Designing a minibinder against ATP synthase subunit delta

A tyrosine sits on a helix of ATP synthase subunit delta from Ignavibacteriota, among leucine, alanine and polar neighbours. It marked the site addressed here by a helical minibinder of 83 residues. All structures and binding effects below were predicted by a model, and experiments might show something different.

Target sequence: MINYRIVKRYAQAIFGSLQDSQVEVVYLDLQYVKATIDQSKDLRALLQSPVVSHNKKQEILREIYSEHISTQTLDFLMLVAEKRRENMLEGIIEAFQELYYEFMNMMPIECSTAVEIQEDLKVQLSQNIANQVQKVVVADFKVKPELKGGAVVKIDDRMYDGSVRRQLELLYKRLAGAEMPVSLQNKLGFSAAARTTT

Starting binder: SAEEKLKETWKEFLEFAKEAKKNGISLPEAYEELRKFLYKLKKNMKELKEEEGISESEAKEIFFEFMKFLIIYFKILPFPKKQ

The two are predicted to dock like this:
Amino acid sequence: MINYRIVKRYAQAIFGSLQDSQVEVVYLDLQYVKATIDQSKDLRALLQSPVVSHNKKQEILREIYSEHISTQTLDFLMLVAEKRRENMLEGIIEAFQELYYEFMNMMPIECSTAVEIQEDLKVQLSQNIANQVQKVVVADFKVKPELKGGAVVKIDDRMYDGSVRRQLELLYKRLAGAEMPVSLQNKLGFSAAARTTT
Amino acid sequence: SAEEKLKETWKEFLEFAKEAKKNGISLPEAYEELRKFLYKLKKNMKELKEEEGISESEAKEIFFEFMKFLIIYFKILPFPKKQ
């Protein structure tokens, strides 16, 4: 059982200690850590163990991650172990992700379908949802055969302006291409006419 | 130029994403590769700032918009899940 208040306070403290330039690296590193925990029963069991010393857990985490994540993220893992909160690490990472999405003005959604859908349809569904909520949408797609048809979508209610919607549409159109998103080109002003083509 | 390098970085990311789908890589490996693209983007943005004379604030804003697109695109790709 994860204590939501403790988990959230750790995530807020770590996030608040970061400069804006560090936030993206720590986010990606923490996603790497979560993915390795999801793939290893032994690592998950270690983090939950009451018999392995916190000092030993700290040493093992350093050995696993020192060459795979930034020093900033490694220091965060060491702090969690020092405070004896290793068993809450996955929850802390999830809470950090929520703060990161808020910082980036992105809305996470979970879309469940009865059968696996093609990437083109995933893009179309994500775009349709983004248009409805007028936010930049980060969709996680899951298959739940028990639905027998249709889709179930979980949405966190936040509103964006229309420029975010346009950026998302341009990204979806470029999924098959090898070009920079038009919004980035326009902001950079690299074309002599680019500033008037939005 | 810095603009051409930024376009090449985006192109390389999209090609990585296509190959990752075709060949299948683990989710941890995918995040390690995305981290490499992050560092390359930071380098490209520093060079763009120096060549085009954009402010720190403008460079940061452009970088964040690019990161949003990378994250969205990464999430749409079907990476293998733990077996």
């Amino acid at each position: 059982m994860i204590n939501y208040r403790i988990v959230k306070r750790y995530a807020q403290a770590i996030f608040g200690s970061l400069q804006d330039s560090q936030v993206e690296v720590v986010y990606l590193d923490l996603q790497y850590v979560k993915a390795t925990i999801d793939q290893s029963k032994d690592l998950r069991a270690l983090l939950q163990s009451p018999v392995v010393s916190h000092n030993k857990k700290q040493e093992i985490l350093r050995e696993i991650y020192s060459e795979h994540i930034s020093t900033q993220t490694l220091d965060f893992l060491m702090l969690v172990a020092e405070k004896r909160r290793e068993n809450m690490l996955e929850g802390i990472i999830e809470a950090f992700q929520e703060l990161y999405y808020e910082f980036m003005n992105m809305m996470p959604i979970e879309c469940s379908t009865a059968v696996e859908i093609q990437e083109d349809l995933k893009v179309q569904l994500s775009q349709n949802i983004a248009n409805q909520v007028q936010k930049v949408v980060v969709a996680d797609f899951k298959v739940k055969p028990e639905l027998k048809g249709g889709a179930v979508v979980k949405i966190d209610d936040r509103m964006y302006d229309g420029s975010v919607r346009r950026q998302l549409e341009l990204l979806y159109k470029r999924l098959a291409g090898a070009e920079m998103p038009v919004s980035l080109q326009n902001k950079l002003g690299f074309s002599a006419a680019a500033r008037t083509t939005t | 130029s810095a603009e051409e390098k930024l376009k090449e970085t985006w192109k390389e990311f999209l090609e990585f994403a296509k190959e990752a789908k075709k060949n299948g890589i683990s989710l941890p490996e995918a995040y390690e590769e995305l981290r490499k693209f992050l560092y390359k983007l930071k380098k490209n943005m520093k060079e763009l700032k120096e060549e085009e004379g954009i402010s720190e604030s403008e460079a940061k804003e452009i970088f964040f918009e690019f990161m949003k697109f990378l994250i969205i695109y990464f999430k749409i790709l079907p990476f293998p899940k733990k077996q």

Each step applied mutations to the baseline, the best binder found up to that point, and was judged against it.

The first step changed the binder's Leu6 to Met and Phe64 to Met. Leu6, on the first helix, had touched target Met180, and Phe64, on the third, had rested against target Phe103 and Met104. Predicted affinity increased, and both mutations were kept. Met6 now met target Leu188, while Met64 retained the ring's partners. Flexible methionine may have fitted these nonpolar surfaces more easily, though either mutation could have been responsible.

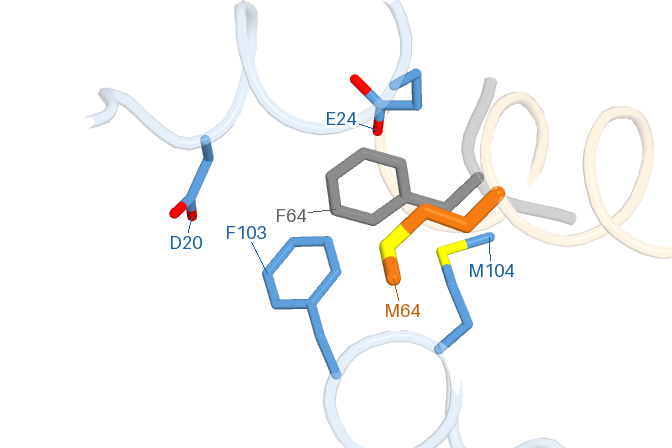
Phe64 to Met near target Phe103 and Met104, with the old side chain gray, the new one orange and target residues blue. The close-ups each come from a single predicted structure, whose polar contacts are dashed; the discussion ignores those that don't recur across predictions.

Step two changed Arg35 to Gly and Lys60 to Leu. Arg35, on the binder's second helix, had formed a salt bridge with target Asp29 and a hydrogen bond to the target's His68 backbone; Lys60 had paired with target Asp20. The variant was a much poorer predicted binder, with no reliable placement. Losing the charged partners of both aspartates was a likely cause, and glycine may also have loosened the helix.

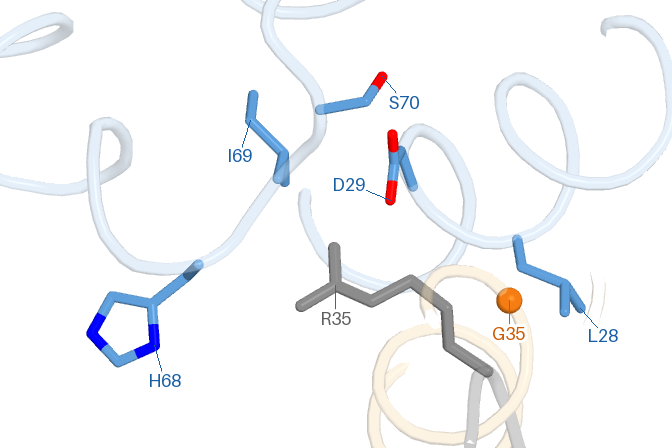
Arg35 to Gly, overlaid on the baseline pose, near target Asp29 and His68.

In step three, Phe63 to Tyr came with Tyr73 to Ala. These third-helix residues had lain against target Glu24 and Val123, respectively. Predicted affinity fell sharply, and the model could not settle on a pose. The added hydroxyl may have been hard to accommodate at 63, or the lost ring at 73 may have mattered.

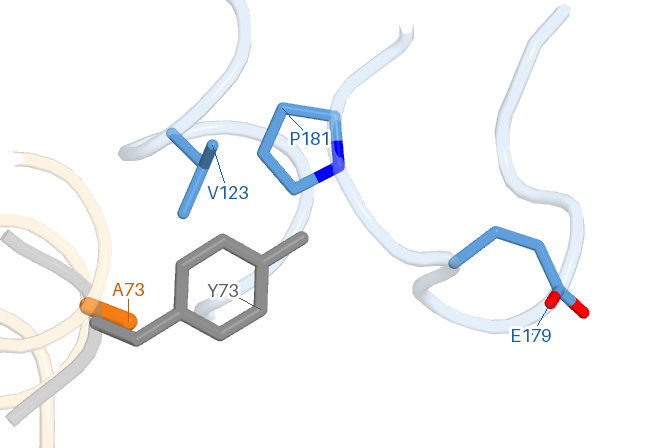
Tyr73 to Ala, with target Val123, Glu179 and Pro181.

Step four changed Leu27 to Phe and Tyr31 to Trp on the second helix. Leu27 had touched target Ala35, and Tyr31 had spanned target Leu28, Gln31 and Tyr32. The pair was predicted to weaken binding greatly. No dependable complex emerged, perhaps because larger rings crowded the meeting of the helices.

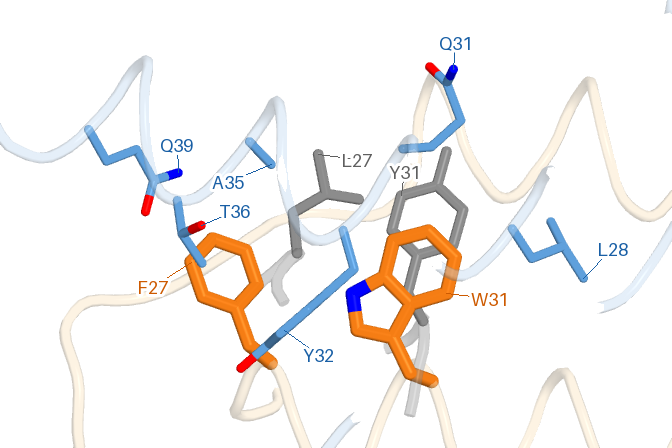
Tyr31 to Trp and Leu27 to Phe, facing target Leu28, Gln31, Tyr32 and Ala35.

Step five made Ser26 to Pro and Glu32 to Leu. Ser26, in a loop, had grazed target Gln39; Glu32 had lain on target Tyr32 and hydrogen bonded to target His68. This variant was predicted to bind more tightly and became the baseline. Pro26 still only grazed Gln39, and Leu32 stayed on the tyrosine. Binder Tyr31 reached target Ala35, although the bonds from positions 32 and 35 to target His68 disappeared. Leucine probably suited the aromatic surface better than a carboxylate, and proline may have steadied the start of the helix.

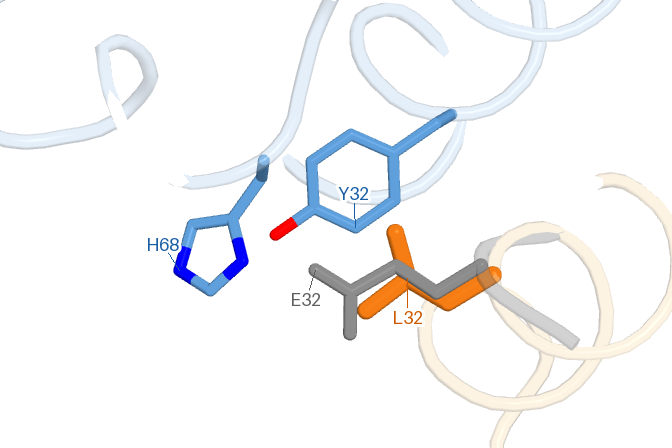
Glu32 to Leu beside target Tyr32 and His68.

Step six combined Lys21 to Arg, Arg35 to Lys and Phe69 to His. The old basic residues had paired with target Glu119 and Asp29, respectively, and Phe69 had touched target Pro181. The result was a better predicted binder, so all three were carried forward. Both salt bridges survived, and Lys35 also touched target Leu28 and restored the bond to the target's His68 backbone. His69 had no lasting partner, and some packing elsewhere was lost. Lysine's fit may have helped, but its contribution was not isolated.

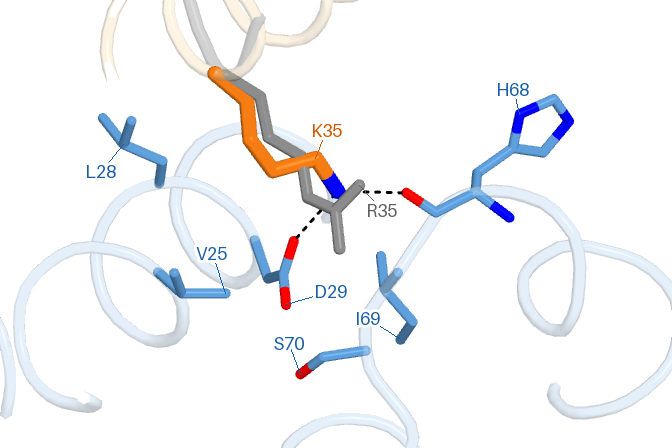
Arg35 to Lys among target Leu28, Asp29 and His68.

For step seven, the mutations were Tyr31 to Gln, Phe63 to Tyr and Met64 to Leu. Tyr31 had covered target Leu28, Gln31 and Tyr32, Phe63 had met target Glu24, and Met64 had touched target Phe103 and Met104. Predicted affinity decreased steeply, leaving the pose uncertain. Glutamine may have been too polar at 31, while Tyr63 drew suspicion for appearing in another large loss.

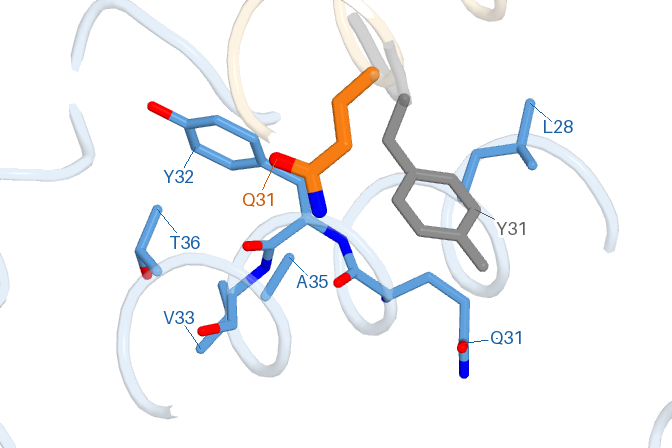
Tyr31 to Gln, overlaid on the baseline pose, near target Leu28, Gln31 and Tyr32.

Step eight paired Leu27 to Phe with Lys81 to Ala. Leu27 had contacted target Ala35, and Lys81, in the binder's tail, had formed a salt bridge with target Asp140. The variant was predicted to bind far more weakly. Phe27 still touched Ala35, Ala81 had no steady partner, and binder Lys42 gained a salt bridge to target Glu24. These contacts did not readily explain so large a drop, though Phe27 had now accompanied one twice.

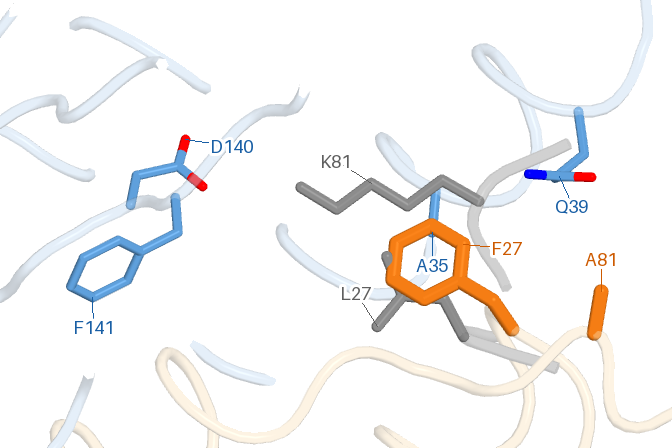
Leu27 to Phe and Lys81 to Ala, with target Ala35 and Asp140.

Step nine brought together Leu27 to Phe, Leu32 to Lys and Lys75 to Ile. The old side chains had rested on target Ala35, Tyr32 and Val138, in that order. Predicted binding weakened markedly. The binder shifted: Phe27 moved onto target Leu28, Gln31 and Tyr32, Lys32 merely brushed target His68, and Ile75 met target Gln31. Binder Pro28 lost target Tyr32 and Thr36, suggesting that the second helix had slipped from its seat.

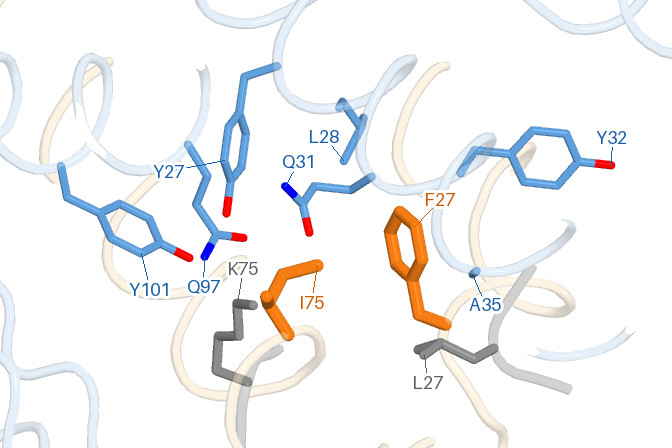
Lys75 to Ile and Leu27 to Phe, with target Leu28, Gln31 and Tyr32.

Step ten changed Leu32 to Ala, Leu38 to Glu and Lys75 to Ala. Leu32 had touched target Tyr32, Leu38 had nestled among target Glu24, Val25 and Leu28, and Lys75 had lain on target Val138. This was a far poorer predicted binder, without a trustworthy pose. The alanines probably gave up packing, while Glu38 would have put negative charge on a greasy patch beside another glutamate.

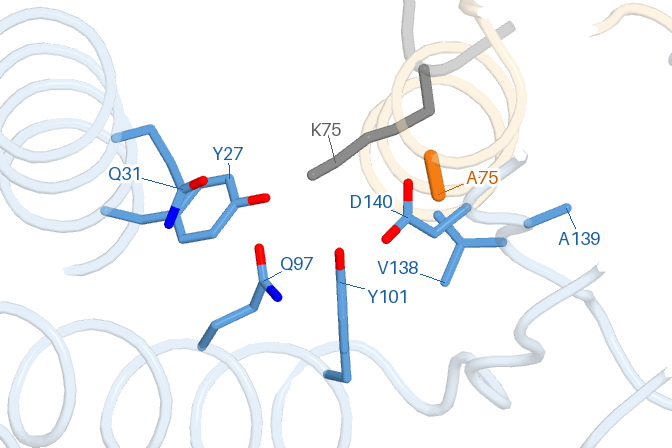
Lys75 to Ala, overlaid on the baseline pose, near target Gln31, Gln97 and Val138.

In step eleven came Leu27 to Trp, Tyr31 to Glu and Lys68 to Glu. Leu27 and Tyr31 had packed along the target helix from Leu28 to Ala35. Lys68 had touched target Met104 and Met106 and hydrogen bonded to the Met104 backbone. Predicted affinity dropped heavily, and no convincing pose remained. Bulk at 27, charge at 31 and the loss of a hydrogen bond donor at 68 were all plausible causes.

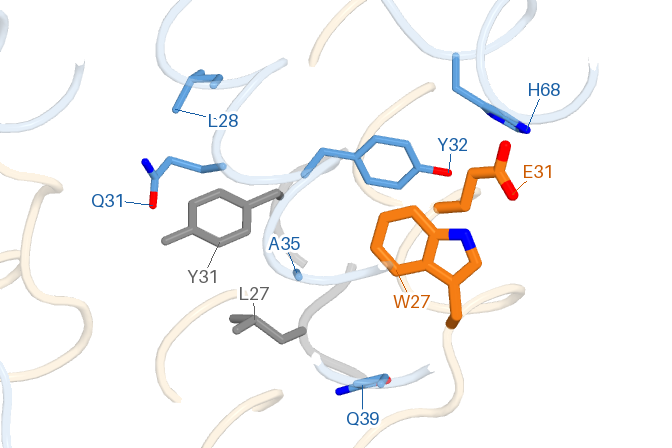
Tyr31 to Glu and Leu27 to Trp, overlaid on the baseline pose, near target Gln31, Tyr32 and Ala35.

Step twelve tried Tyr31 to Ile and Lys68 to Arg, replacing the ring on target Leu28, Gln31 and Tyr32 and the lysine on target Met104 and Met106. Predicted affinity was essentially unchanged, so the baseline stood. Ile31 kept Gln31 and Tyr32 but lost Leu28. Arg68 preserved the packing and backbone bond and also reached target Val136. Apparently 31 did not require a ring, unless the arginine offset a loss.

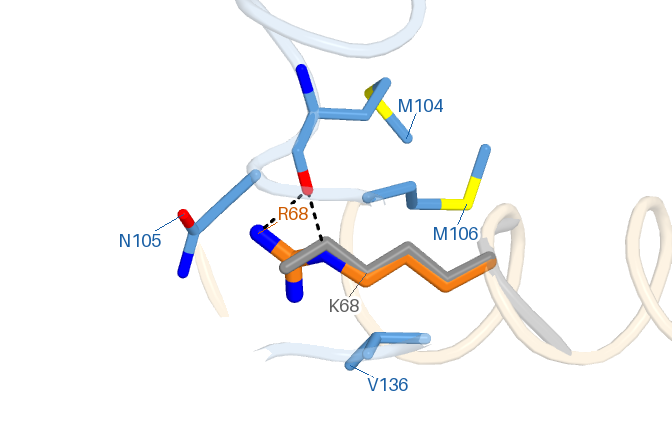
Lys68 to Arg, with the old binder overlaid on the new pose, near target Met104, Met106 and Val136.

Step thirteen changed Leu32 to Val, Ile76 to Ser and Leu77 to Tyr. Leu32 had met target Tyr32; Ile76, ending the third helix, had packed against target Glu119, Lys122 and Val123; Leu77 had skimmed Glu119. The set was predicted to weaken binding severely. The pose moved, Val32 and Tyr77 had no steady contacts, Ser76 only grazed Glu119, and binder Arg21 lost its salt bridge. The shorter side chains at 32 and 76 probably could not reach their surfaces.

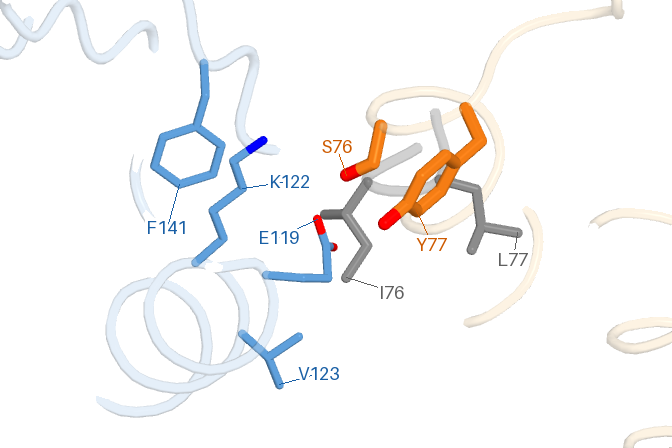
Ile76 to Ser and Leu77 to Tyr near target Glu119, Lys122 and Val123.

Step fourteen removed binder lysines through Lys35 to Gly, Lys81 to Glu and Lys82 to Met. Lys35 had engaged target Leu28, Asp29 and His68, Lys81 had paired with target Asp140, and Lys82 had brushed target Gln39. A large decrease in predicted affinity followed, with no secure placement. As in step two, glycine at 35 would have abandoned Asp29, and Glu81 may have repelled Asp140.

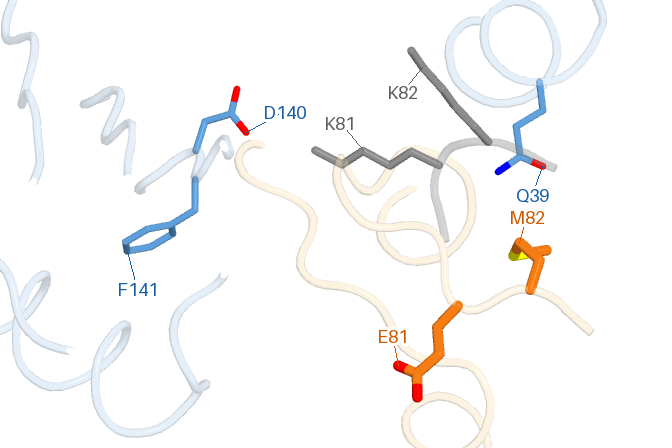
Lys81 to Glu and Lys82 to Met, overlaid on the baseline pose, near target Gln39 and Asp140.

Step fifteen made Tyr31 to Leu and Tyr73 to Asn. Tyr31 had its usual partners, target Leu28, Gln31 and Tyr32, while Tyr73 by now scarcely touched target Glu119. The variant was predicted to bind about as tightly and was not adopted. Leu31 held Gln31 and Tyr32, and Asn73 made no lasting contact. A medium nonpolar side chain again seemed sufficient at 31, and the ring at 73 looked dispensable here.

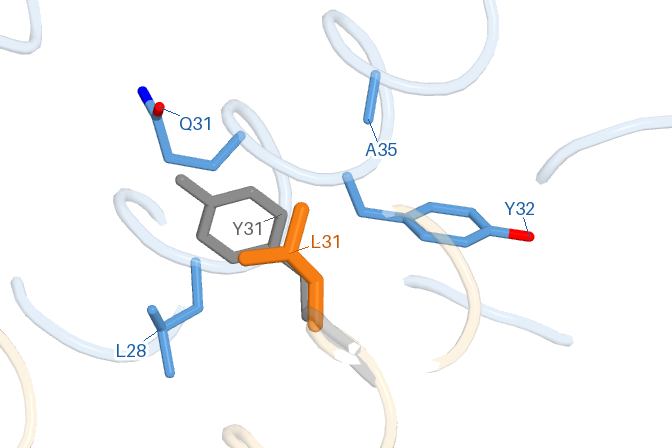
Tyr31 to Leu facing target Leu28, Gln31 and Tyr32.

Step sixteen combined Lys68 to Arg, Ile72 to Gln and Lys81 to Gly. Lys68 had engaged target Met104 and Met106, Ile72 had touched target Val138, and Lys81 had paired with target Asp140. Together they were predicted to strengthen binding, and all entered the baseline. Arg68 behaved as in step twelve. Gln72 packed on target Val136 and hydrogen bonded to the backbone of Val137, while binder Lys75 gained a bond to target Gln31. An amide suits an exposed strand backbone, making Gln72 a plausible contributor. Gly81 gave up the salt bridge, which pointed more toward Phe27 as the trouble in step eight.

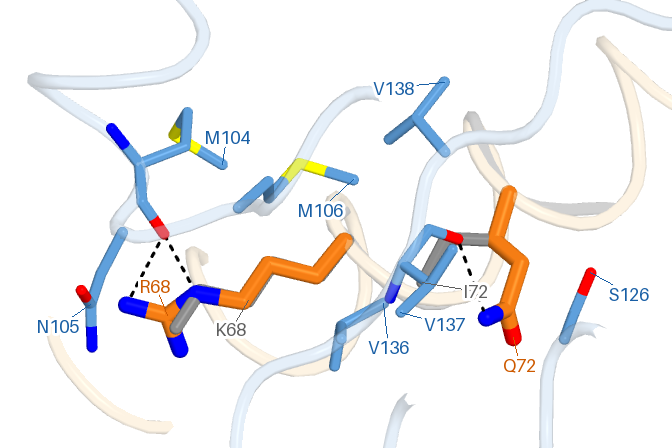
Lys68 to Arg and Ile72 to Gln, with target Met104, Met106, Val136 and Val137.

Step seventeen changed Leu34 to His and Leu38 to Tyr. Both leucines had touched target Leu28, and Leu38 had also met target Glu24 and Val25. The variant was predicted to bind much more weakly and could not be placed reliably. Rigid, more polar rings probably fitted this patch poorly.

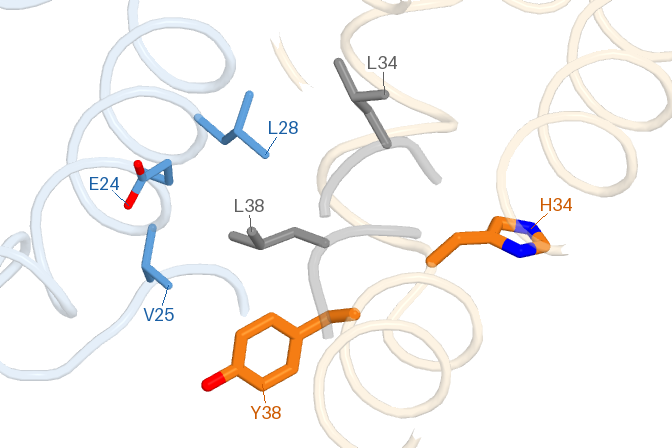
Leu38 to Tyr and Leu34 to His, overlaid on the baseline pose, near target Glu24, Val25 and Leu28.

The best design came from step sixteen and carried the mutations of steps one, five, six and sixteen. It was a far better predicted binder than the start, with a confidently modelled interface.

Final binder: SAEEKMKETWKEFLEFAKEARKNGIPLPEAYLELKKFLYKLKKNMKELKEEEGISESEAKEIFMEFMRHLIQYFKILPFPGKQ

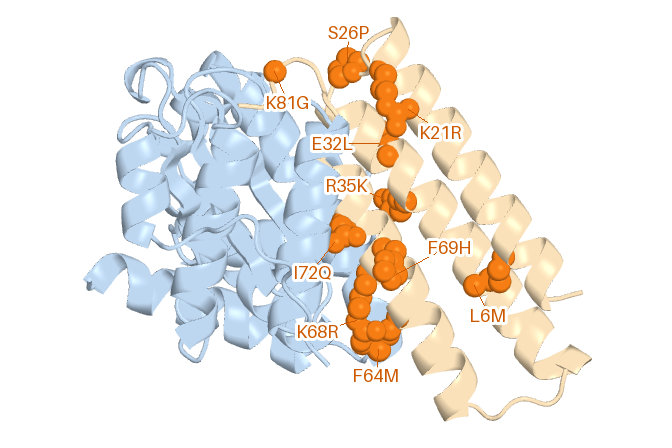
The final complex, with the target pale blue, the binder pale orange and side chains that differ from the start as orange spheres.

The predictions favored a compact nonpolar face on the binder's second helix: leucines at 27, 32, 34 and 38, with Pro28, covering the target from Val25 to Ala35 and centred near its Leu28 and Tyr32. Position 31 accepted tyrosine, isoleucine or leucine. Around this face they favored positive residues at 21, 35 and 60, opposite target Glu119, Asp29 and Asp20. On the third helix, the preferred design had Phe63 on target Glu24, Met64 on target Phe103 and Met104, and Ile76 on target Lys122 and Val123. Hydrogen bond donors at 68 and 72 reached the target backbone, and Lys75 bonded to target Gln31 and Gln97.

Because mutations always came in groups, the warnings are inferences. The predictions argued against aromatic rings at 27, tyrosine at 63, glycine at 35, polar or bulky replacements at 34 and 38, and shortening the side chains at 32 and 76.